Designing a minibinder for the small subunit of exodeoxyribonuclease 7

The surface we are looking at runs along the helices of the exodeoxyribonuclease 7 small subunit from Pseudomonadota. It is a long strip of leucines, valines and phenylalanines, bordered by charged side chains, and an 88-residue minibinder covers it with two helices. All the structures and binding effects here are computed estimates, which experiments would have to confirm.

Here is the target: MAKSTRSRVGEFEKSLKELETIVEKMEAGDQPLETSLKDFERGMELARQCRDSLQKAELRVQELLEKADDAHDKSSEDEGS

And here is the starting binder: SDAEERARIFRLARRFFSTILAKFRLAERMIRRTEREIREAEESGDEERAEELRRLLERFEELKREADVLEPKLERRAREYAEAEAAA

Backbone model:
């Protein structure tokens, strides 16, 4: 099984959950502006981490789609190659 | 299974893009709030706070510009994932 992919998806989900929490805190609107800026900046850092993890997961998705495509028919959609 | 793993990745990616887009809308709210607080500081004669708030505003505007560059790219990627999922 894809242990490293499962581990990366788990890390992606943890970072996404932190990002969702930061967005919820900012939506409440009760924080000082300095705290909101700090949260926004932290959210950008988390978004970068999620983007990096998603890029790795995208490679995995492409592998899965290629695997399914090879098993089915490799010539039926030439437009994309 | 491979199909379950692919579906989980698609769902997480869609949540991520939705969350990032929501965060960009919050940047706009923060800019409006900071502008309001600058006016309040100017009306009370607190020029030091007004200047500090203008620097915060510049930081939020810079982050908003960065988000604006990313937003159409993220929307395109979200559409690509949705199309790939529908084709599966």
């Amino acid at each position: 099984m894809a242990k490293s992919t499962r581990s990366r998806v788990g890390e992606f989900e943890k970072s996404l959950k932190e990002l969702e929490t930061i967005v919820e805190k900012m939506e409440a609107g009760d924080q000082p502006l300095e705290t909101s800026l700090k949260d926004f900046e932290r959210g950008m850092e988390l978004a970068r981490q999620c983007r990096d993890s998603l890029q790795k997961a995208e490679l995995r998705v492409q592998e899965l789609l290629e695997k399914a495509d090879d098993a089915h028919d490799k010539s039926s959609e030439d437009e994309g190659s | 299974s491979d199909a379950e793993e692919r579906a989980r990745i698609f769902r997480l990616a869609r949540r991520f893009f939705s969350t990032i887009l929501a965060k960009f809308r919050l940047a706009e709210r923060m800019i409006r709030r900071t502008e309001r607080e600058i006016r309040e500081a100017e009306e009370s004669g607190d020029e030091e706070r007004a200047e500090e708030l203008r620097r915060l505003l510049e930081r939020f505007e810079e982050l908003k510009r960065e988000a604006d560059v990313l937003e159409p790219k993220l929307e395109r990627r979200a559409r690509e994932y949705a199309e790939a999922e529908a084709a599966a």

Each candidate puts one mutation into the parent, meaning the best design so far, and is compared with that parent.

We begin with T19N, in the binder's first helix. With this mutation, binding is expected to decrease relative to the parent. Binder Thr19 rests against target Leu19, Glu20 and Val23, whereas the asparagine variant cannot be placed reliably on the target. Asparagine is more polar and lacks threonine's methyl group, so it may suit this largely greasy patch less well.

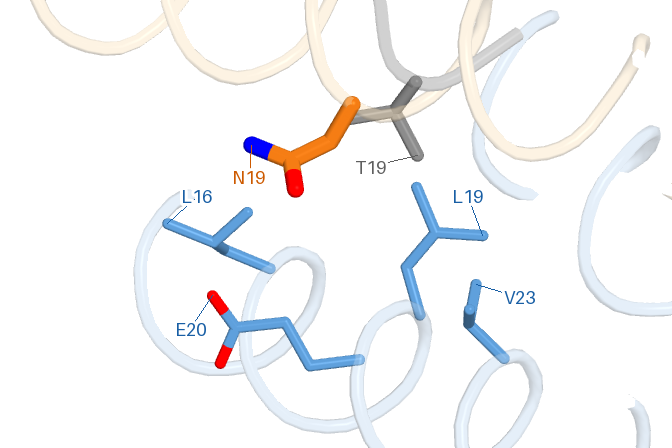
T19N is shown with the old side chain in gray, the new one in orange, and target Leu16, Leu19, Glu20 and Val23 in blue. Only one of the repeated predictions is pictured each time, with dashes for its possible hydrogen bonds; the text goes by what most predictions agree on, which may be fewer bonds.

Carrying R15D, one turn earlier, the binder forms a weaker predicted interaction than the parent. Its Arg15 makes salt bridges to target Glu13 and Glu20 and lies against Leu16. With aspartate, no trustworthy arrangement emerges. A reasonable inference is that a negative charge is unwelcome between two glutamates.

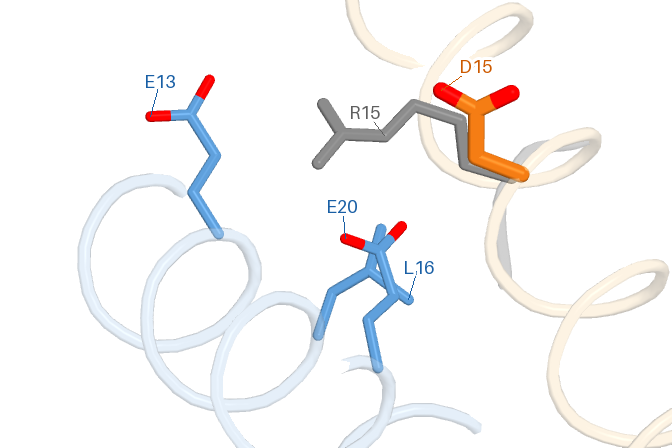
R15D is shown with target Glu13, Leu16 and Glu20.

For F17V, also in the first helix, the modelled interface binds about as well as before. Binder Phe17 touches target Leu54, while the shorter valine finds no lasting partner. That hydrophobic contact seems to contribute little, and we keep the parent.

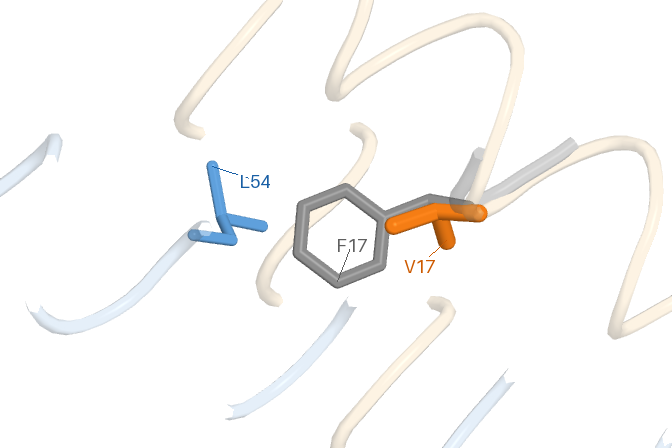
F17V is shown with target Leu54.

With A27I, farther along that helix, binding is expected to stay roughly level. Alanine and isoleucine both meet target Phe40, and elsewhere binder Leu70 picks up a contact with target Arg51. There appears to be room for the larger side chain, but no clear reward for it.

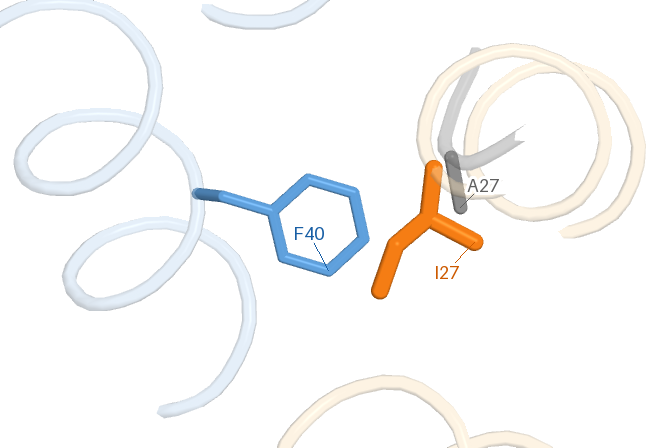
A27I is shown with target Phe40.

The F16Y candidate forms an interaction predicted to be much like the parent's. Binder Phe16 sits among target Phe12, Leu16, Leu19, Ala47, Cys50, Arg51 and Leu54. Tyrosine keeps most of these neighbours, loses Leu19, and hydrogen bonds to the backbone of Ala47. The salt bridge from binder Asp2 to target Lys67 also drops out, so gains and losses may cancel.

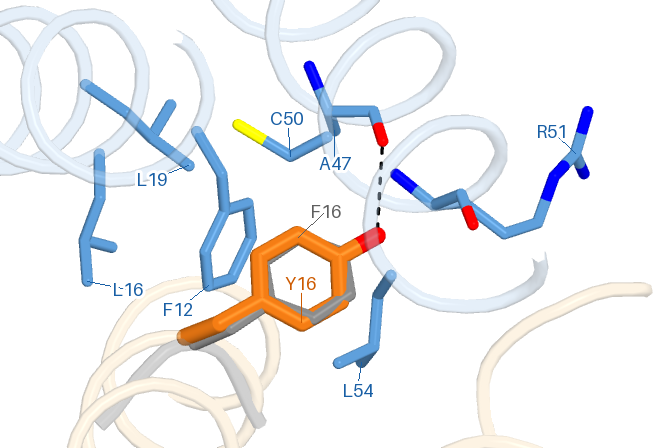
F16Y is shown among target Phe12, Leu16, Leu19, Ala47, Cys50, Arg51 and Leu54.

For T19Y, the interface is predicted to bind worse. In place of threonine's fit against target Leu19, Glu20 and Val23, we again have no dependable structure to inspect. Since both asparagine and the much larger tyrosine do poorly, this position may prefer a compact side chain that branches close to the backbone.

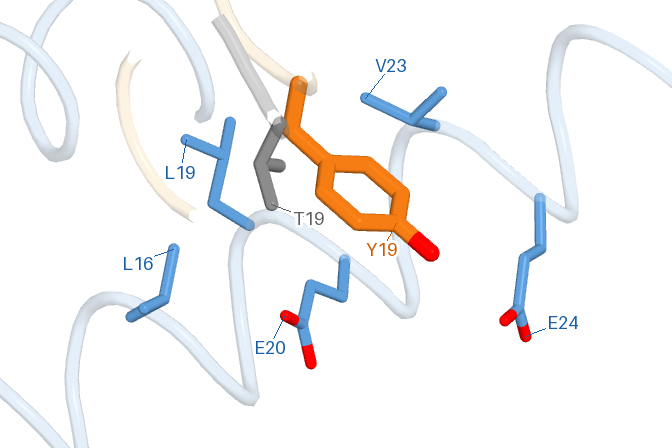
T19Y is shown with target Leu16, Leu19, Glu20, Val23 and Glu24.

Once we make E5R, near the start of the first helix, binding is expected to fall. Binder Glu5 lies against target Arg60 and forms a salt bridge with it. The variant's placement is uncertain, but the reversal would set one arginine facing another, probably turning attraction into repulsion.

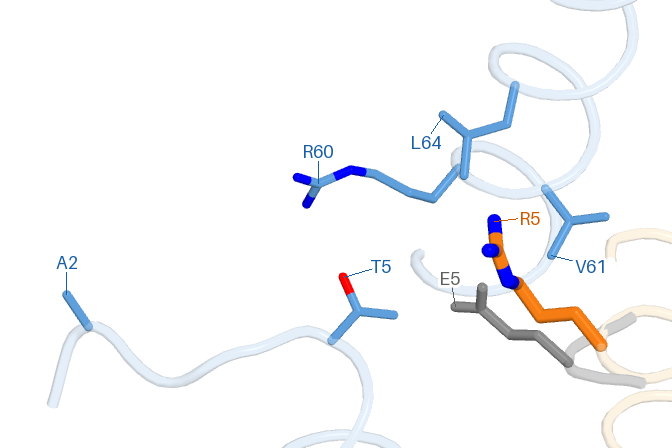
E5R is shown with target Thr5, Arg60, Val61 and Leu64.

Carrying R77E, in the second helix, the binder forms a far stronger predicted interaction than the parent. Binder Arg77 pairs with target Glu58, and the glutamate switches partners to target Arg51. Elsewhere, binder Glu5 gains a contact with target Thr5, and binder Lys23 hydrogen bonds to the backbone of target Phe40. Binder Asp2 loses its bridge to target Lys67, and binder Ile20 leaves target Leu19.

Why would trading one salt bridge for another matter so much? Target Arg51 borders the hydrophobic strip, so perhaps an opposite charge beside it secures the second helix near the heart of the interface. This candidate becomes the parent.

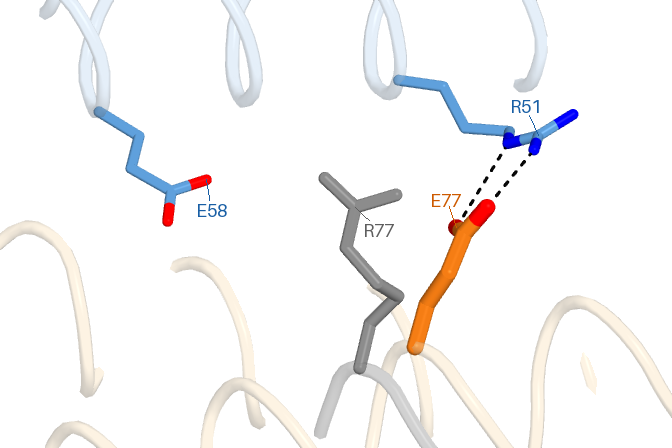
R77E is shown with target Arg51 and Glu58.

For A13M, back in the first helix, the modelled interface binds worse than the new parent's. Binder Ala13 touches target Leu54, and methionine reaches Ala57 as well. However, binder Glu5 loses target Thr5, and binder Phe16 loses target Ala47. The added bulk may be nudging nearby side chains out of place.

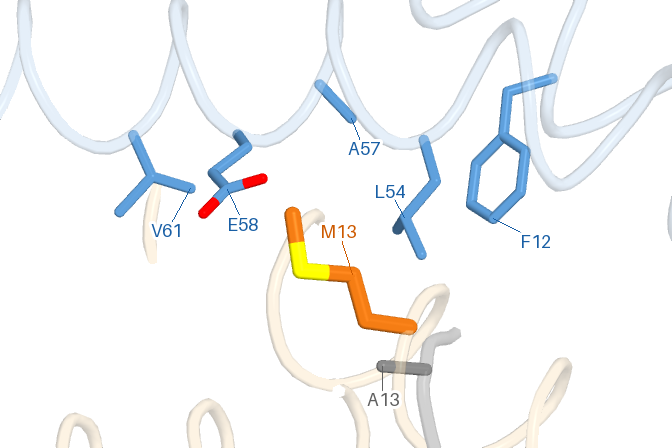
A13M is shown with target Phe12, Leu54, Ala57, Glu58 and Val61.

With L70E, in the second helix, expected binding stays about level. Binder Leu70 only grazes target Met44 and Arg51, and glutamate makes no persistent contact, despite the arginine nearby. The hydrogen bond from binder Lys23 to the backbone of target Phe40 disappears at little apparent cost.

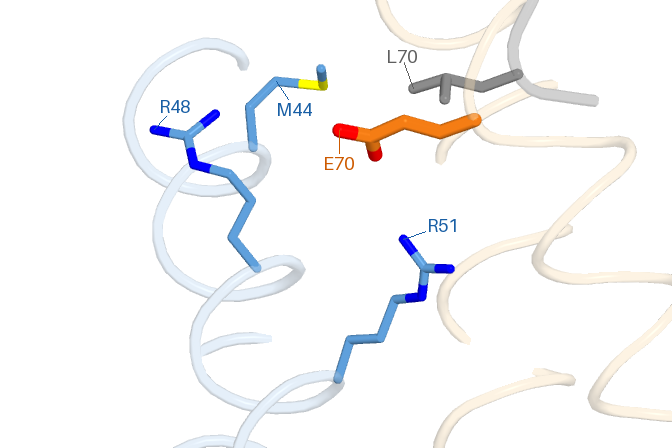
L70E is shown with target Met44, Arg48 and Arg51.

Carrying R33K, late in the first helix, the binder roughly matches the parent in predicted strength. Binder Arg33 leans on target Leu33 and hydrogen bonds to the backbone of Gln31, in a target loop. Lysine keeps only the Leu33 contact, and binder Lys23 again loses its bond to target Phe40. Neither hydrogen bond looks essential.

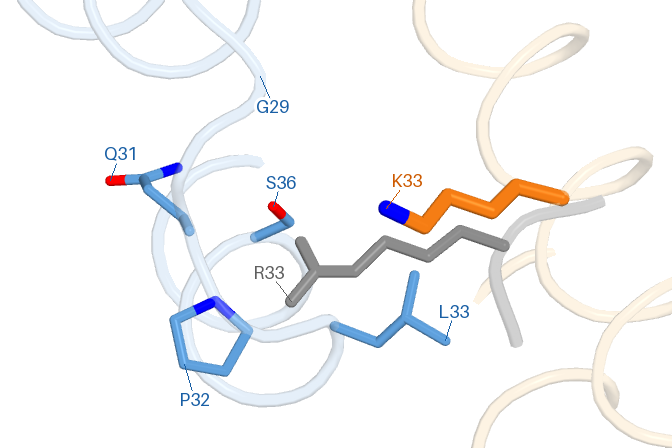
R33K is shown with target Gln31, Pro32 and Leu33.

For R33Y, the interface is computed to bind worse. Tyrosine likewise keeps target Leu33 and gives up the bond to Gln31, but now binder Leu26 also loses target Val23. Because lysine does without that same bond, the likelier problem is a rigid ring disturbing the neighbouring packing.

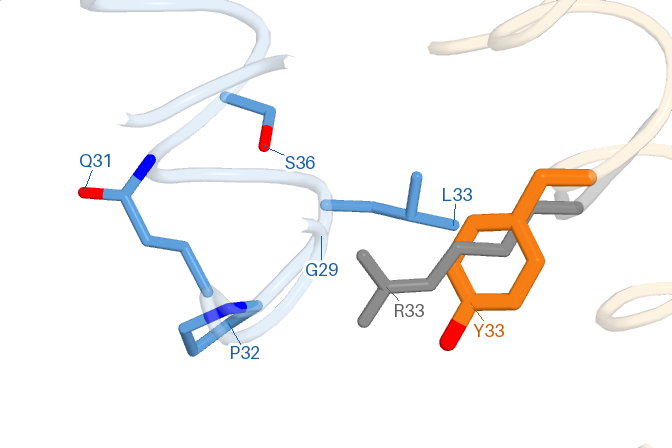
R33Y is shown with target Gln31, Pro32 and Leu33.

When we turn to L70T, binding is expected to decrease. Threonine gives up leucine's faint contacts with target Met44 and Arg51, and binder Lys23 loses its hydrogen bond, just as with glutamate. The difference is that binder Lys73 now comes close to target Arg51. That repulsion, or threonine's poor tendency to form helices, could explain the result.

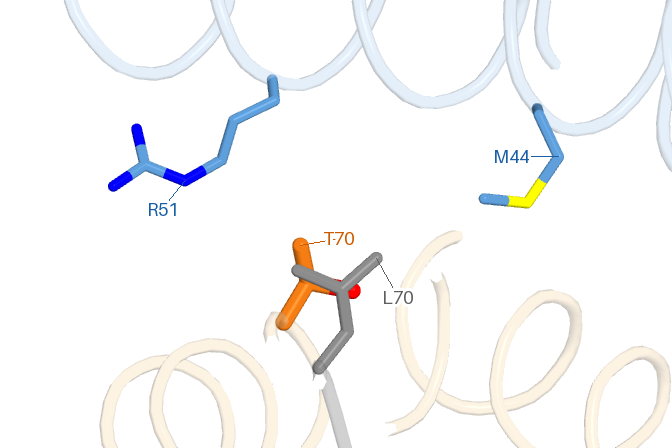
L70T is shown with target Met44 and Arg51.

With R8N, early in the first helix, the binder forms a predicted interaction on a par with the parent's. Binder Arg8 makes a salt bridge to target Glu13, while asparagine merely brushes Val9. The bridge may be dispensable because binder Arg15 also pairs with that glutamate.

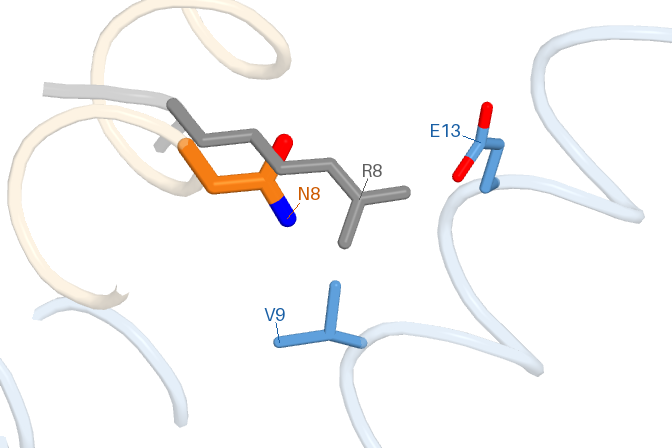
R8N is shown with target Val9 and Glu13.

For K23L, midway along the first helix, the interface is predicted to bind better. Binder Lys23 lies among target Leu19, Val23, Phe40 and Gly43, hydrogen bonding to the Phe40 backbone. Leucine still meets Val23, Phe40 and Gly43, without Leu19 or the hydrogen bond, and binder Glu5 loses target Thr5.

So a design can improve while shedding contacts. Burying a charge means stripping away its water, and leucine probably fills this oily site without paying that price. We carry K23L forward alongside R77E.

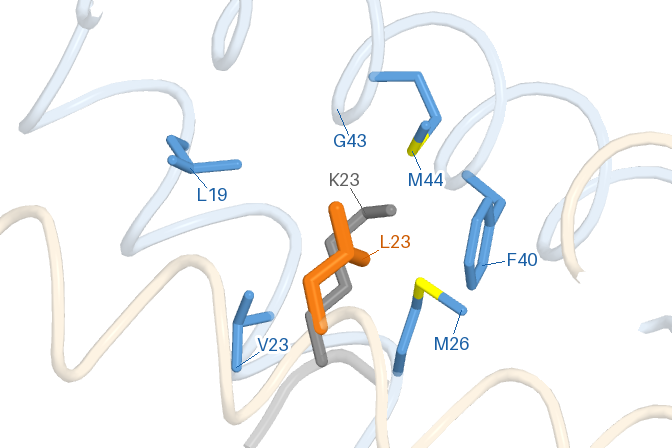
K23L is shown among target Leu19, Val23, Met26, Phe40, Gly43 and Met44.

Once R33I is added to this parent, binding is expected to hold about steady. Isoleucine loses arginine's hydrogen bond to target Gln31 and retains the contact with target Leu33. As with lysine, an aliphatic stretch of side chain seems sufficient here.

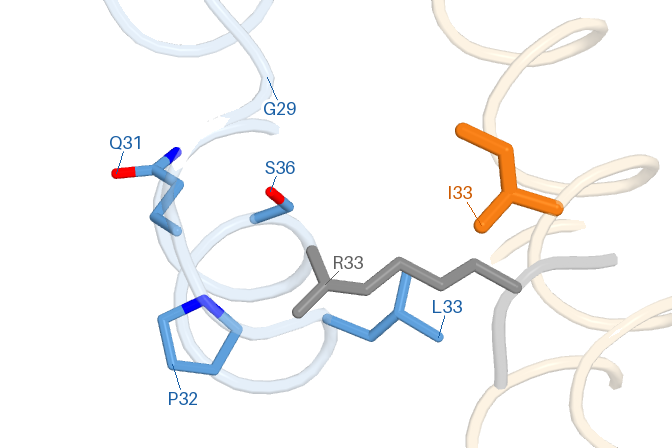
R33I is shown with target Gln31, Pro32 and Leu33.

Carrying R15V, the binder has about the same predicted affinity as the parent. Valine preserves the contact with target Leu16 but gives up the salt bridges to Glu13 and Glu20. Although the parent has changed since R15D, this suggests that aspartate's trouble comes from its own charge or poor packing more than from the missing bridges.

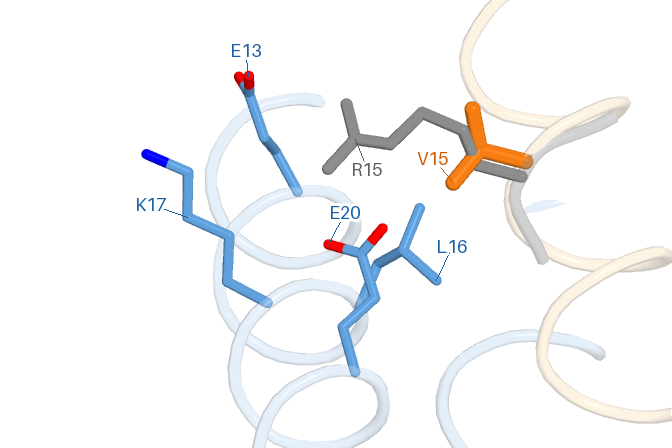
R15V is shown with target Glu13, Leu16, Lys17 and Glu20.

For F16A, the modelled interface binds better. Alanine keeps target Phe12 and Leu16 while surrendering the ring's contacts with Leu19, Ala47, Cys50, Arg51 and Leu54. Binder Leu23 gains target Met44, and binder Ala13 loses target Leu54. These contacts alone do not explain the improvement. Possibly a ring, whether phenylalanine or tyrosine, crowds the site, and alanine lets the helices settle together. This candidate becomes the parent.

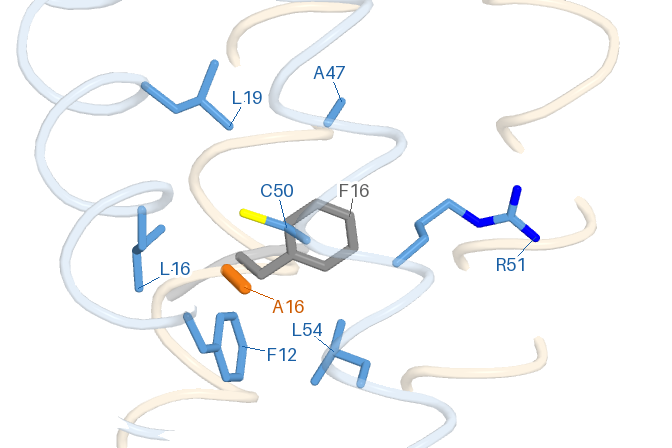
F16A is shown among target Phe12, Leu16, Leu19, Ala47, Cys50, Arg51 and Leu54.

With D2S, at the tip of the first helix, binding is expected to remain about the same. In this parent, binder Asp2 touches target Leu64 and once again bridges to Lys67, whereas serine only skims Leu64. That bridge comes and goes between candidates, which fits a minor role, and the parent stays.

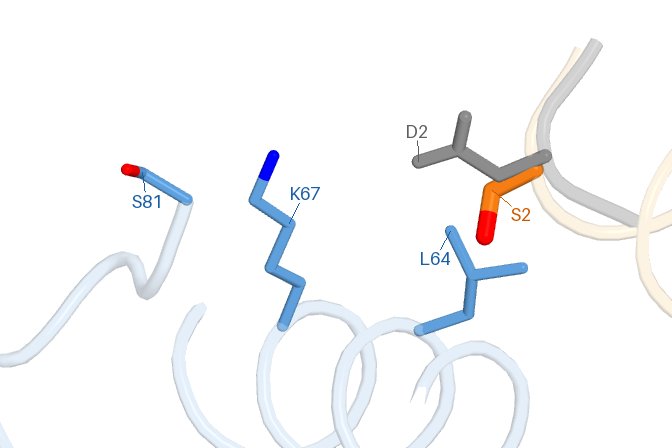
D2S is shown with target Leu64, Lys67 and Ser81.

The best design overall is therefore F16A/K23L/R77E. It is predicted to bind far better than the starting binder, and its interface is modelled with confidence.

Here is its sequence: SDAEERARIFRLARRAFSTILALFRLAERMIRRTEREIREAEESGDEERAEELRRLLERFEELKREADVLEPKLEREAREYAEAEAAA

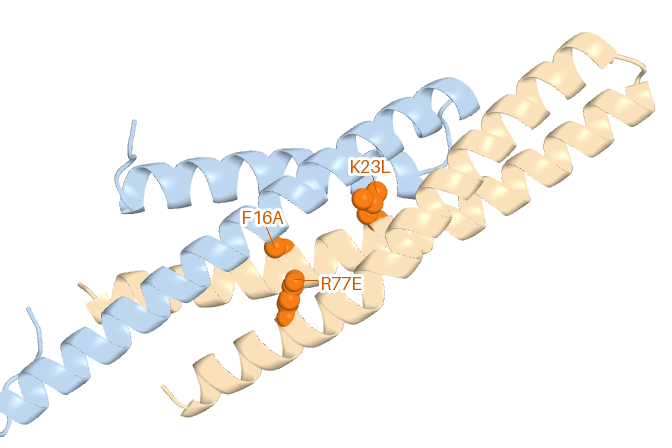
The whole final complex is shown with the target in pale blue, the binder in pale orange, and the F16A/K23L/R77E side chains as orange spheres.

So what does this target want from a binder? Along its hydrophobic strip, the predictions favor uncharged side chains of modest size. That means alanine at binder position 16 against target Phe12 and Leu16, threonine at 19 against target Leu19 and Val23, and leucine at 23 against target Val23, Phe40 and Met44. Binder Ile9, Leu12, Leu26, Phe60 and Leu63 extend this packing in the model, although no candidate tests them.

Along the borders, the predictions favor glutamates facing the target's arginines: binder Glu5 opposite Arg60, and especially binder Glu77 opposite Arg51. They are more relaxed about the polar contacts at binder positions 2, 8, 15 and 33, each of which can be given up singly with little change.

What they disfavor is arginine at binder position 5 or aspartate at 15, both facing like charges, and lysine in the oily site at 23. They also argue against methionine at 13, asparagine at 19, threonine at 70, and the aromatic rings tried at 16, 19 and 33. On this surface, predicted binding follows how well a side chain's size and charge suit its surroundings more closely than how much of the target it touches.